# A nanobody against a bacterial HMA domain

The starting design is a 113-residue nanobody that sits against the helices, a strand and the adjoining loops of a bacterial HMA domain-containing protein.

Target: MIQVKTSAKCAGCVAKIAEQLHTFLTPEQWSIDLSSPDKLLTVKADVPAEKVVEAVRAAGFKAELL

Starting nanobody: DVQLVESGGGLVQPGGSLRLSCAASESISSLYIMAWYRQGPGEQRELVAVILKNGMTDYADSVKGRFTISRDNAKNMVYLLMSNLRPEDTAVYYCNRISGSPWGQGTQVTVSS

The structures and binding effects described here come from computation, not experiment. Numbering is sequential along each chain, without antibody conventions.

In CDR1, Tyr32 lies against target Val14, Trp30, Ser31 and Ile32, and Ile33 meets target Val14 and Ala15. In CDR2, Val50, Leu52 and Asp58 gather around target Ala11, while Met56 reaches target Cys10 and Leu34. In CDR3, Ile98 rests on target Ala18 and Glu19, and Arg97 forms a salt bridge with target Glu28. Both bond to target His22 through their backbones.

Every mutation is in the nanobody. Each mutant is compared with the parent, the best design up to that point.

## CDR3 and the target helices

Ile98→Asn + Gly100→Ser seems, by prediction, to hurt binding. Asn98 gains a hydrogen bond to the backbone of target Ala15 but leaves Glu19, while Ser100 settles against target His22 and Pro27. A polar amide may be a poor substitute for isoleucine over target Ala18. The parent stays.

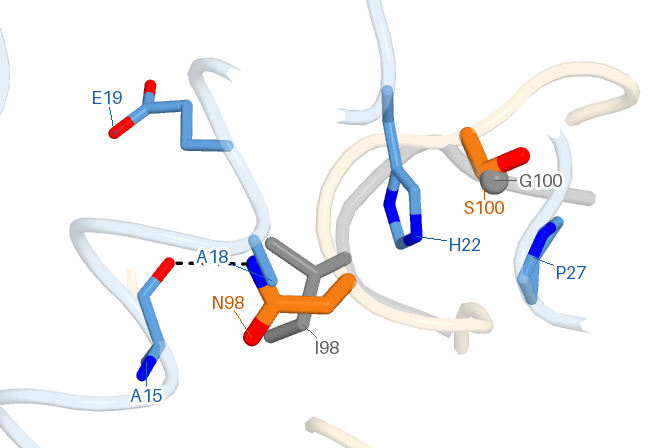
Ile98→Asn + Gly100→Ser beside target Ala15, Ala18, Glu19, His22 and Pro27, with old side chains gray, new ones orange and target residues blue. The close-ups each come from a single predicted structure, whose polar contacts are dashed; only those that persist from model to model count as bonds in the text.

Binding with Arg97→Asp + Ser99→Tyr is predicted to worsen sharply. The mutant has no reliable pose, so its contacts cannot be read. Aspartate may be repelled by target Glu28, arginine's former partner, though the bulky tyrosine could also contribute.

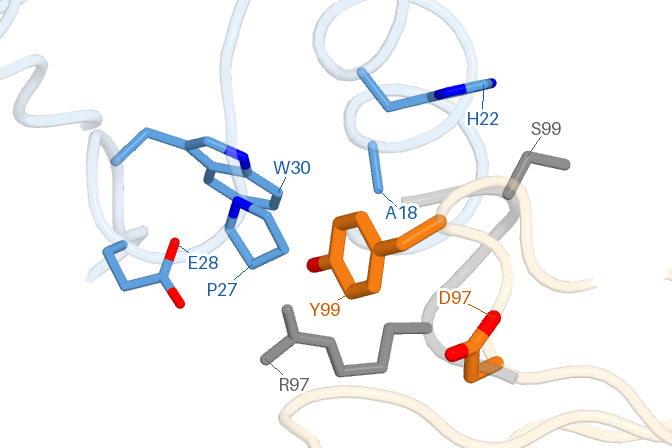
Arg97→Asp + Ser99→Tyr near target His22, Pro27 and Glu28.

Asp58→Thr + Gly100→Arg leaves predicted binding about unchanged. Thr58 still touches target Ala11 and Gly12 but loses the hydrogen bond to Gly12. Arg100 bonds to the backbone of target His22 and Leu25, while Arg97 loses its His22 bond. Gains and losses may cancel, and neither mutation is kept.

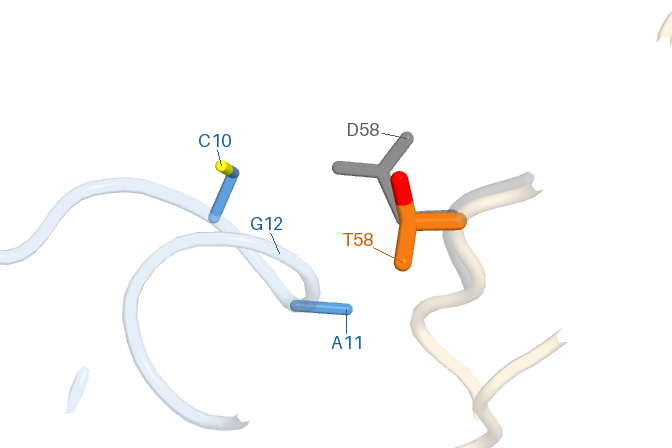
Asp58→Thr beside target Cys10, Ala11 and Gly12.

## The target strand and the flanking loops

Tyr32→Met + Thr57→Asp appears to help predicted binding. Met32 covers the same target residues as tyrosine, although the hydrogen bond to the backbone of target Ile32 disappears. Position 57 only grazes target Ala11 before and after. Flexible methionine may fit this largely nonpolar patch better, but the two effects are not separated. This mutant becomes the parent.

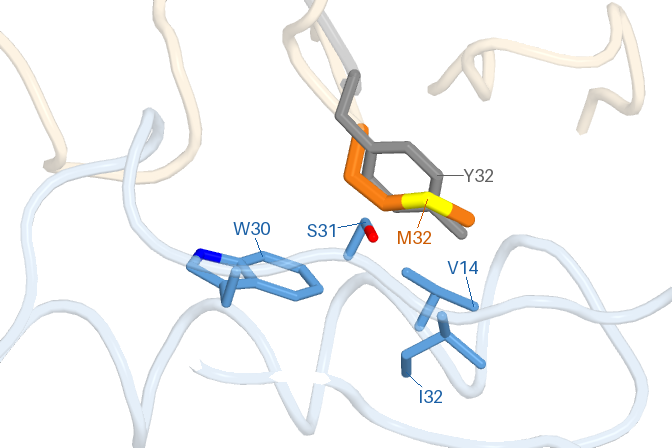
Tyr32→Met against target Val14, Trp30, Ser31 and Ile32.

Binding with Asp57→Lys + Asp58→Glu is expected to hold. Position 57 remains peripheral, which may explain why it tolerates a charge reversal. Glu58 packs less against target Gly12 but preserves the bond to its backbone. The parent is retained.

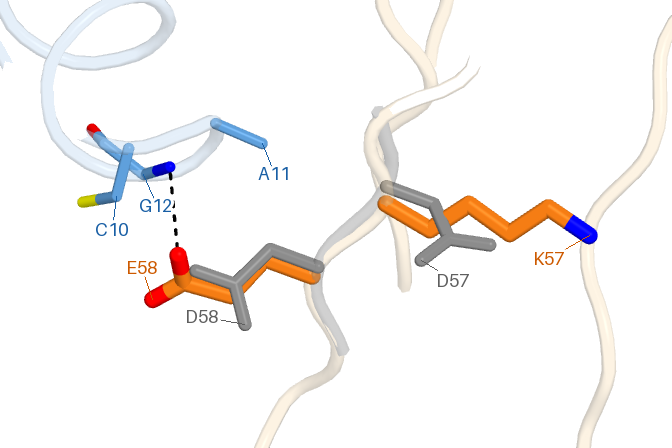
Asp57→Lys + Asp58→Glu near target Cys10, Ala11 and Gly12.

Leu52→Ile + Arg97→Lys leaves modelled binding much as it was. Ile52 keeps target Ala11 and Val14 and adds Leu34. Lys97 maintains the salt bridge with target Glu28 but loses the backbone bond to His22. Both mutations conserve side-chain character, and neither is adopted.

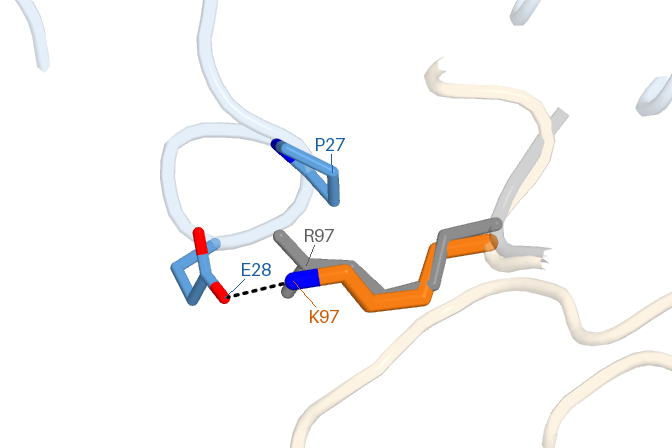
Arg97→Lys beside target Pro27 and Glu28.

Asn54→Ile + Ser99→Asn seems not to matter for predicted binding. The original residues only brush target Leu34 and His22, respectively, and their replacements make no lasting contact. There is apparently little to lose here, and the parent stands.

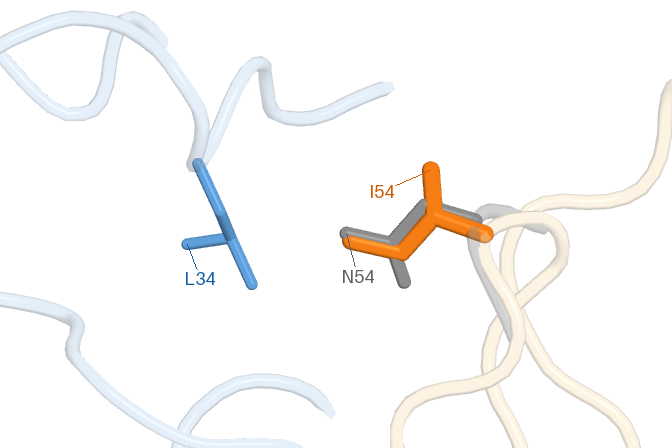
Asn54→Ile near target Leu34.

## CDR2 around target Ala11

Binding with Val50→Leu + Lys53→Glu is computed to worsen greatly. Leu50 still meets target Ala11, while Glu53 loses lysine's faint contact with target Ser31. Elsewhere, Met32 leaves target Ser31, Met56 leaves target Leu34, and Asp58 loses its bond to target Gly12. The larger leucine may wedge the surfaces apart, although the charge reversal could also matter.

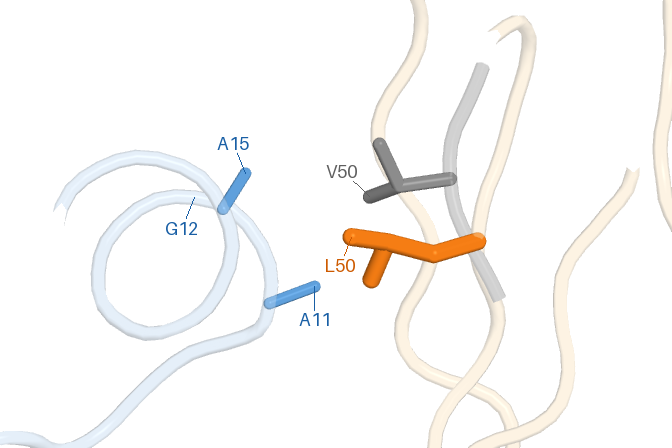
Val50→Leu beside target Ala11, Gly12 and Ala15.

Lys53→Pro + Met56→Arg greatly weakens predicted binding. Methionine spans target Cys10, Ala11 and Leu34, whereas arginine keeps only Leu34. Pro53 makes no stable contact, and Met32 loses most of its patch. A charged group probably suits this nonpolar site poorly, and proline may distort the loop. Both mutants in this section are discarded.

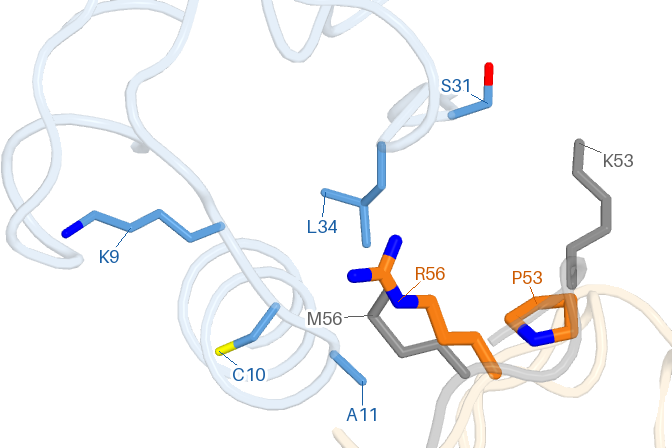
Lys53→Pro + Met56→Arg near target Cys10, Ala11, Ser31 and Leu34.

## The surface from target Ala18 to Glu28

Leu31→Phe + Ser99→Gly seems to help binding in the prediction. Leu31 rests on target Pro27 and Glu28, yet Phe31 makes no persistent contact. Gly99, like serine, merely skims target His22. The contacts do not explain the gain. This mutant becomes the parent.

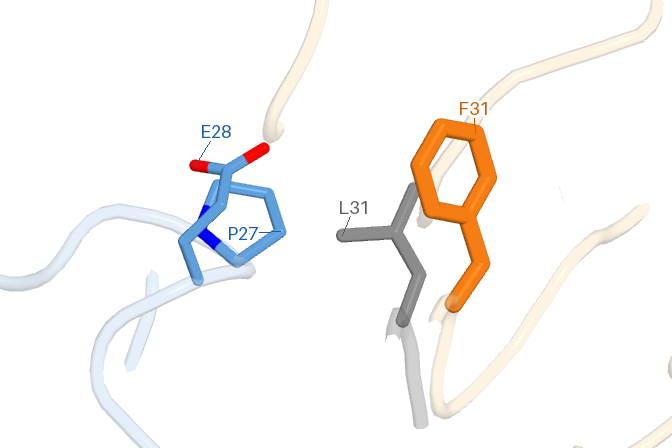
Leu31→Phe near target Pro27 and Glu28.

Binding with Arg97→Glu + Ile98→Val is expected to worsen markedly. Val98 preserves isoleucine's contacts. Glu97 stays on target Pro27 but loses both the His22 bond and the Glu28 salt bridge. As with aspartate, repulsion from target Glu28 is a plausible cause.

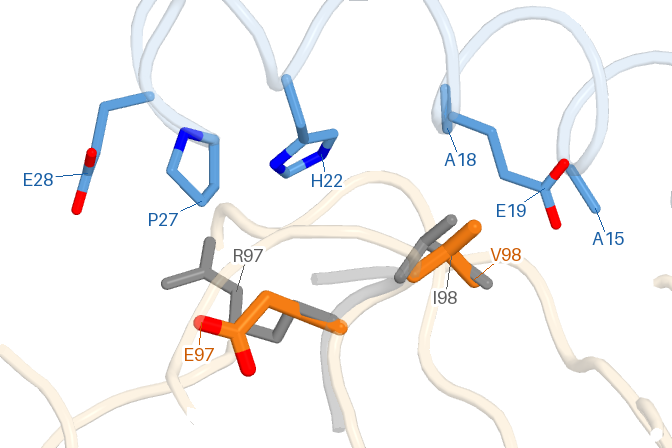
Arg97→Glu + Ile98→Val beside target Ala18, Glu19, His22, Pro27 and Glu28.

Ile98→Asn + Gly100→His severely weakens modelled binding. Asn98 again trades target Glu19 for Ala15, and His100 lies against target His22, Thr26 and Pro27. This time both Arg97 and Asn98 lose their backbone bonds to target His22, suggesting that the added contacts come at the cost of CDR3's seating.

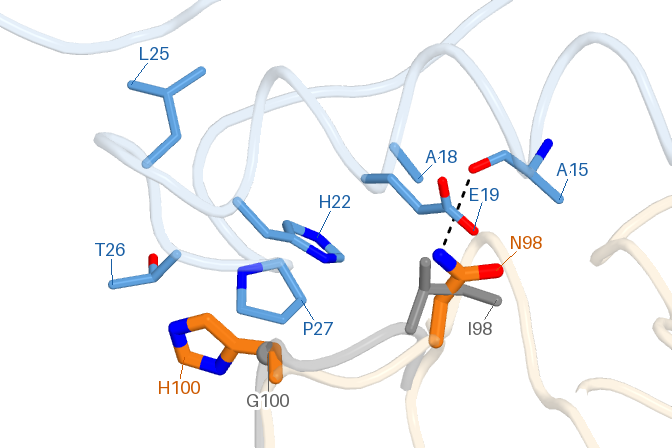
Ile98→Asn + Gly100→His near target Ala15, Ala18, His22, Thr26 and Pro27.

Met56→Gln + Ile98→Asp appears to hurt predicted binding badly. Gln56 only grazes the site that methionine covers. Asp98 touches target Ala18 and His22 but leaves Glu19, whose charge may repel it, and CDR3 again loses its backbone bonds to His22. A new hydrogen bond from Tyr37 to target Glu19 does not compensate. None of these three mutants replaces the parent.

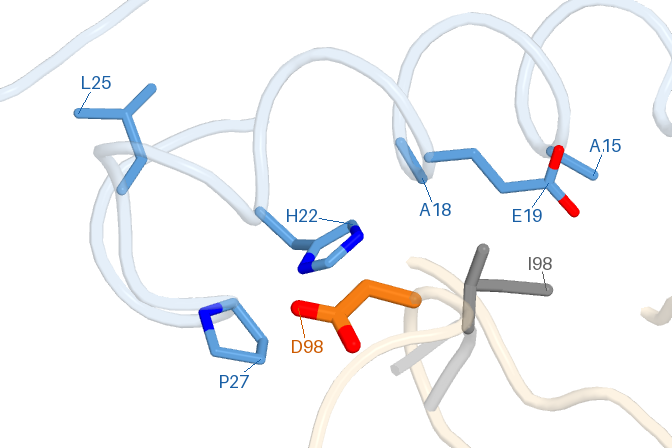
Ile98→Asp beside target Ala18, Glu19 and His22.

## Across the interface, from target Gly12 to Glu28

Binding with Val50→Ile + Arg97→Lys is predicted to worsen steeply, so the parent stays. Lys97 loses the salt bridge with target Glu28. Ile50 remains on target Ala11, but Asp58 loses that residue and its bond to target Gly12. Lysine is tolerated in an earlier parent, and the Gly12 bond also vanishes with Leu50, so crowding at position 50 is the likelier explanation.

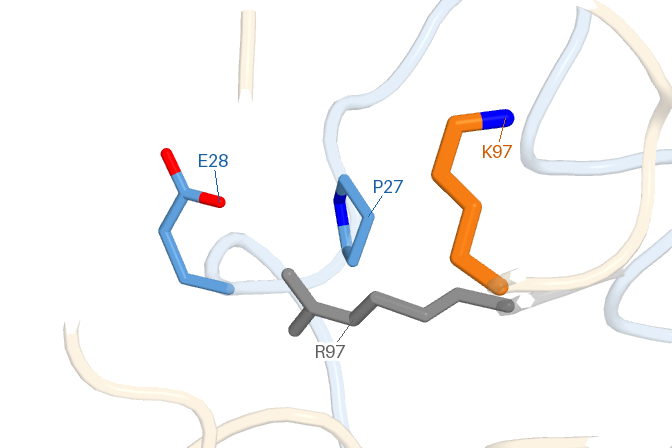
Arg97→Lys beside target Pro27 and Glu28.

Met32→Val + Asp58→Val strongly weakens computed binding and is dropped. No dependable pose emerges. Valine may be too short to span methionine's patch on the target strand, and at position 58 its side chain cannot hydrogen-bond to target Gly12.

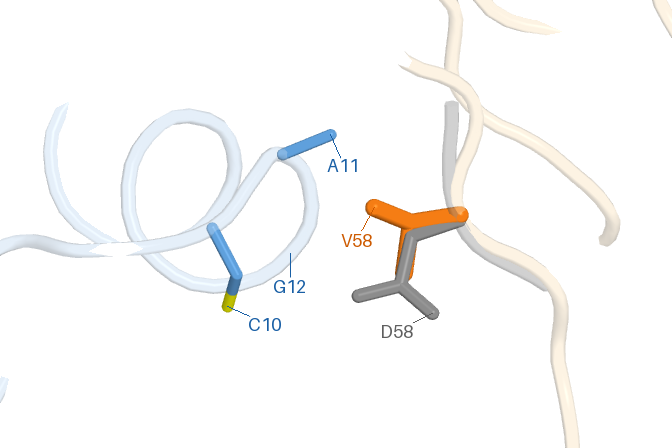
Asp58→Val near target Cys10, Ala11 and Gly12, with the mutant laid onto the parent's pose.

Asp57→Glu + Ile98→Val seems to make little difference to predicted binding, and is not kept. Glu57 stays at the margin, and Val98 retains target Ala18, Glu19 and the backbone bond to His22. This tolerance for valine points to Glu97 as the main liability in Arg97→Glu + Ile98→Val.

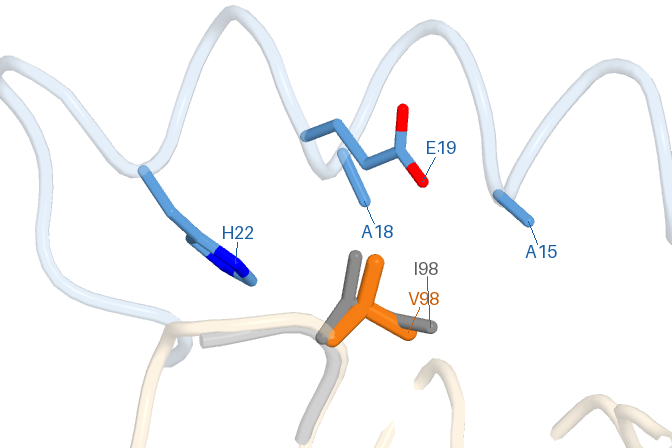
Ile98→Val beside target Ala15, Ala18, Glu19 and His22.

Binding with Asp58→Glu + Arg97→Ile is predicted to improve. Glu58 gives up packing on target Ala11 and Gly12 but keeps the Gly12 hydrogen bond. Ile97 retains target Pro27 and the backbone bond to His22, while Phe31 now lies on target Pro27 and Glu28. The salt bridge is gone, so nonpolar packing can apparently replace it. Glu58 appears earlier in a neutral mutant, which hints at Ile97 without isolating it. Both mutations are kept.

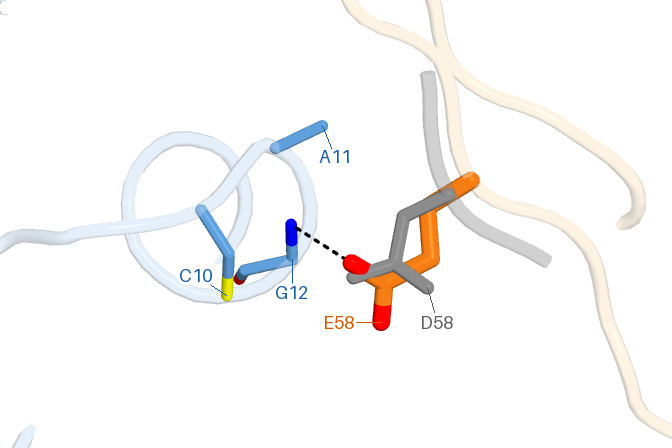
Asp58→Glu beside target Cys10, Ala11 and Gly12.

## What the target asks of a binder

The best design carries Leu31→Phe + Tyr32→Met + Thr57→Asp + Asp58→Glu + Arg97→Ile + Ser99→Gly. Its interface is modelled with confidence, and its predicted binding is far better than that of the starting design.

Final nanobody: DVQLVESGGGLVQPGGSLRLSCAASESISSFMIMAWYRQGPGEQRELVAVILKNGMDEYADSVKGRFTISRDNAKNMVYLLMSNLRPEDTAVYYCNIIGGSPWGQGTQVTVSS

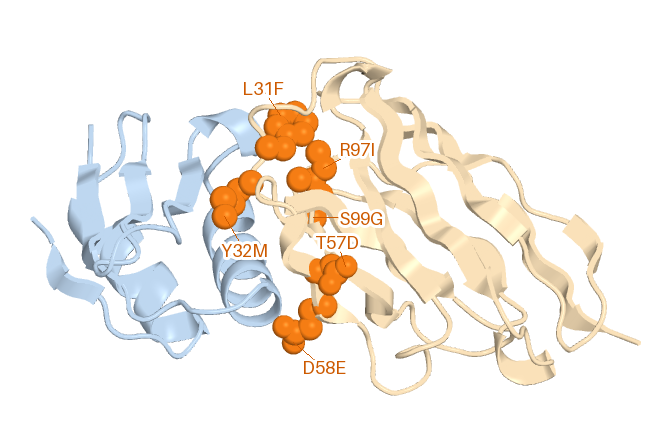
The final complex, with the target pale blue, the nanobody pale orange and side chains that differ from the start as orange spheres.

The predictions favor a largely nonpolar binding face. Methionine at 32 spans target Val14 and the strand, beside Ile33. Around target Ala11, they favor compact valine at 50, leucine or isoleucine at 52, and methionine at 56. Aspartate or glutamate at 58 can bond to the backbone of target Gly12, though a mutant with threonine fares about as well without that bond.

In CDR3, the predictions favor isoleucine or valine at 98 over target Ala18, with the loop's backbone bonded to target His22. Position 97 needs no positive charge: the best design covers target Pro27 with Ile97 and Phe31. Positions 54 and 57 appear permissive.

The features to avoid, inferred from paired mutations, are an acid at 97, polar or charged residues at 56 and 98, and extra bulk at 50.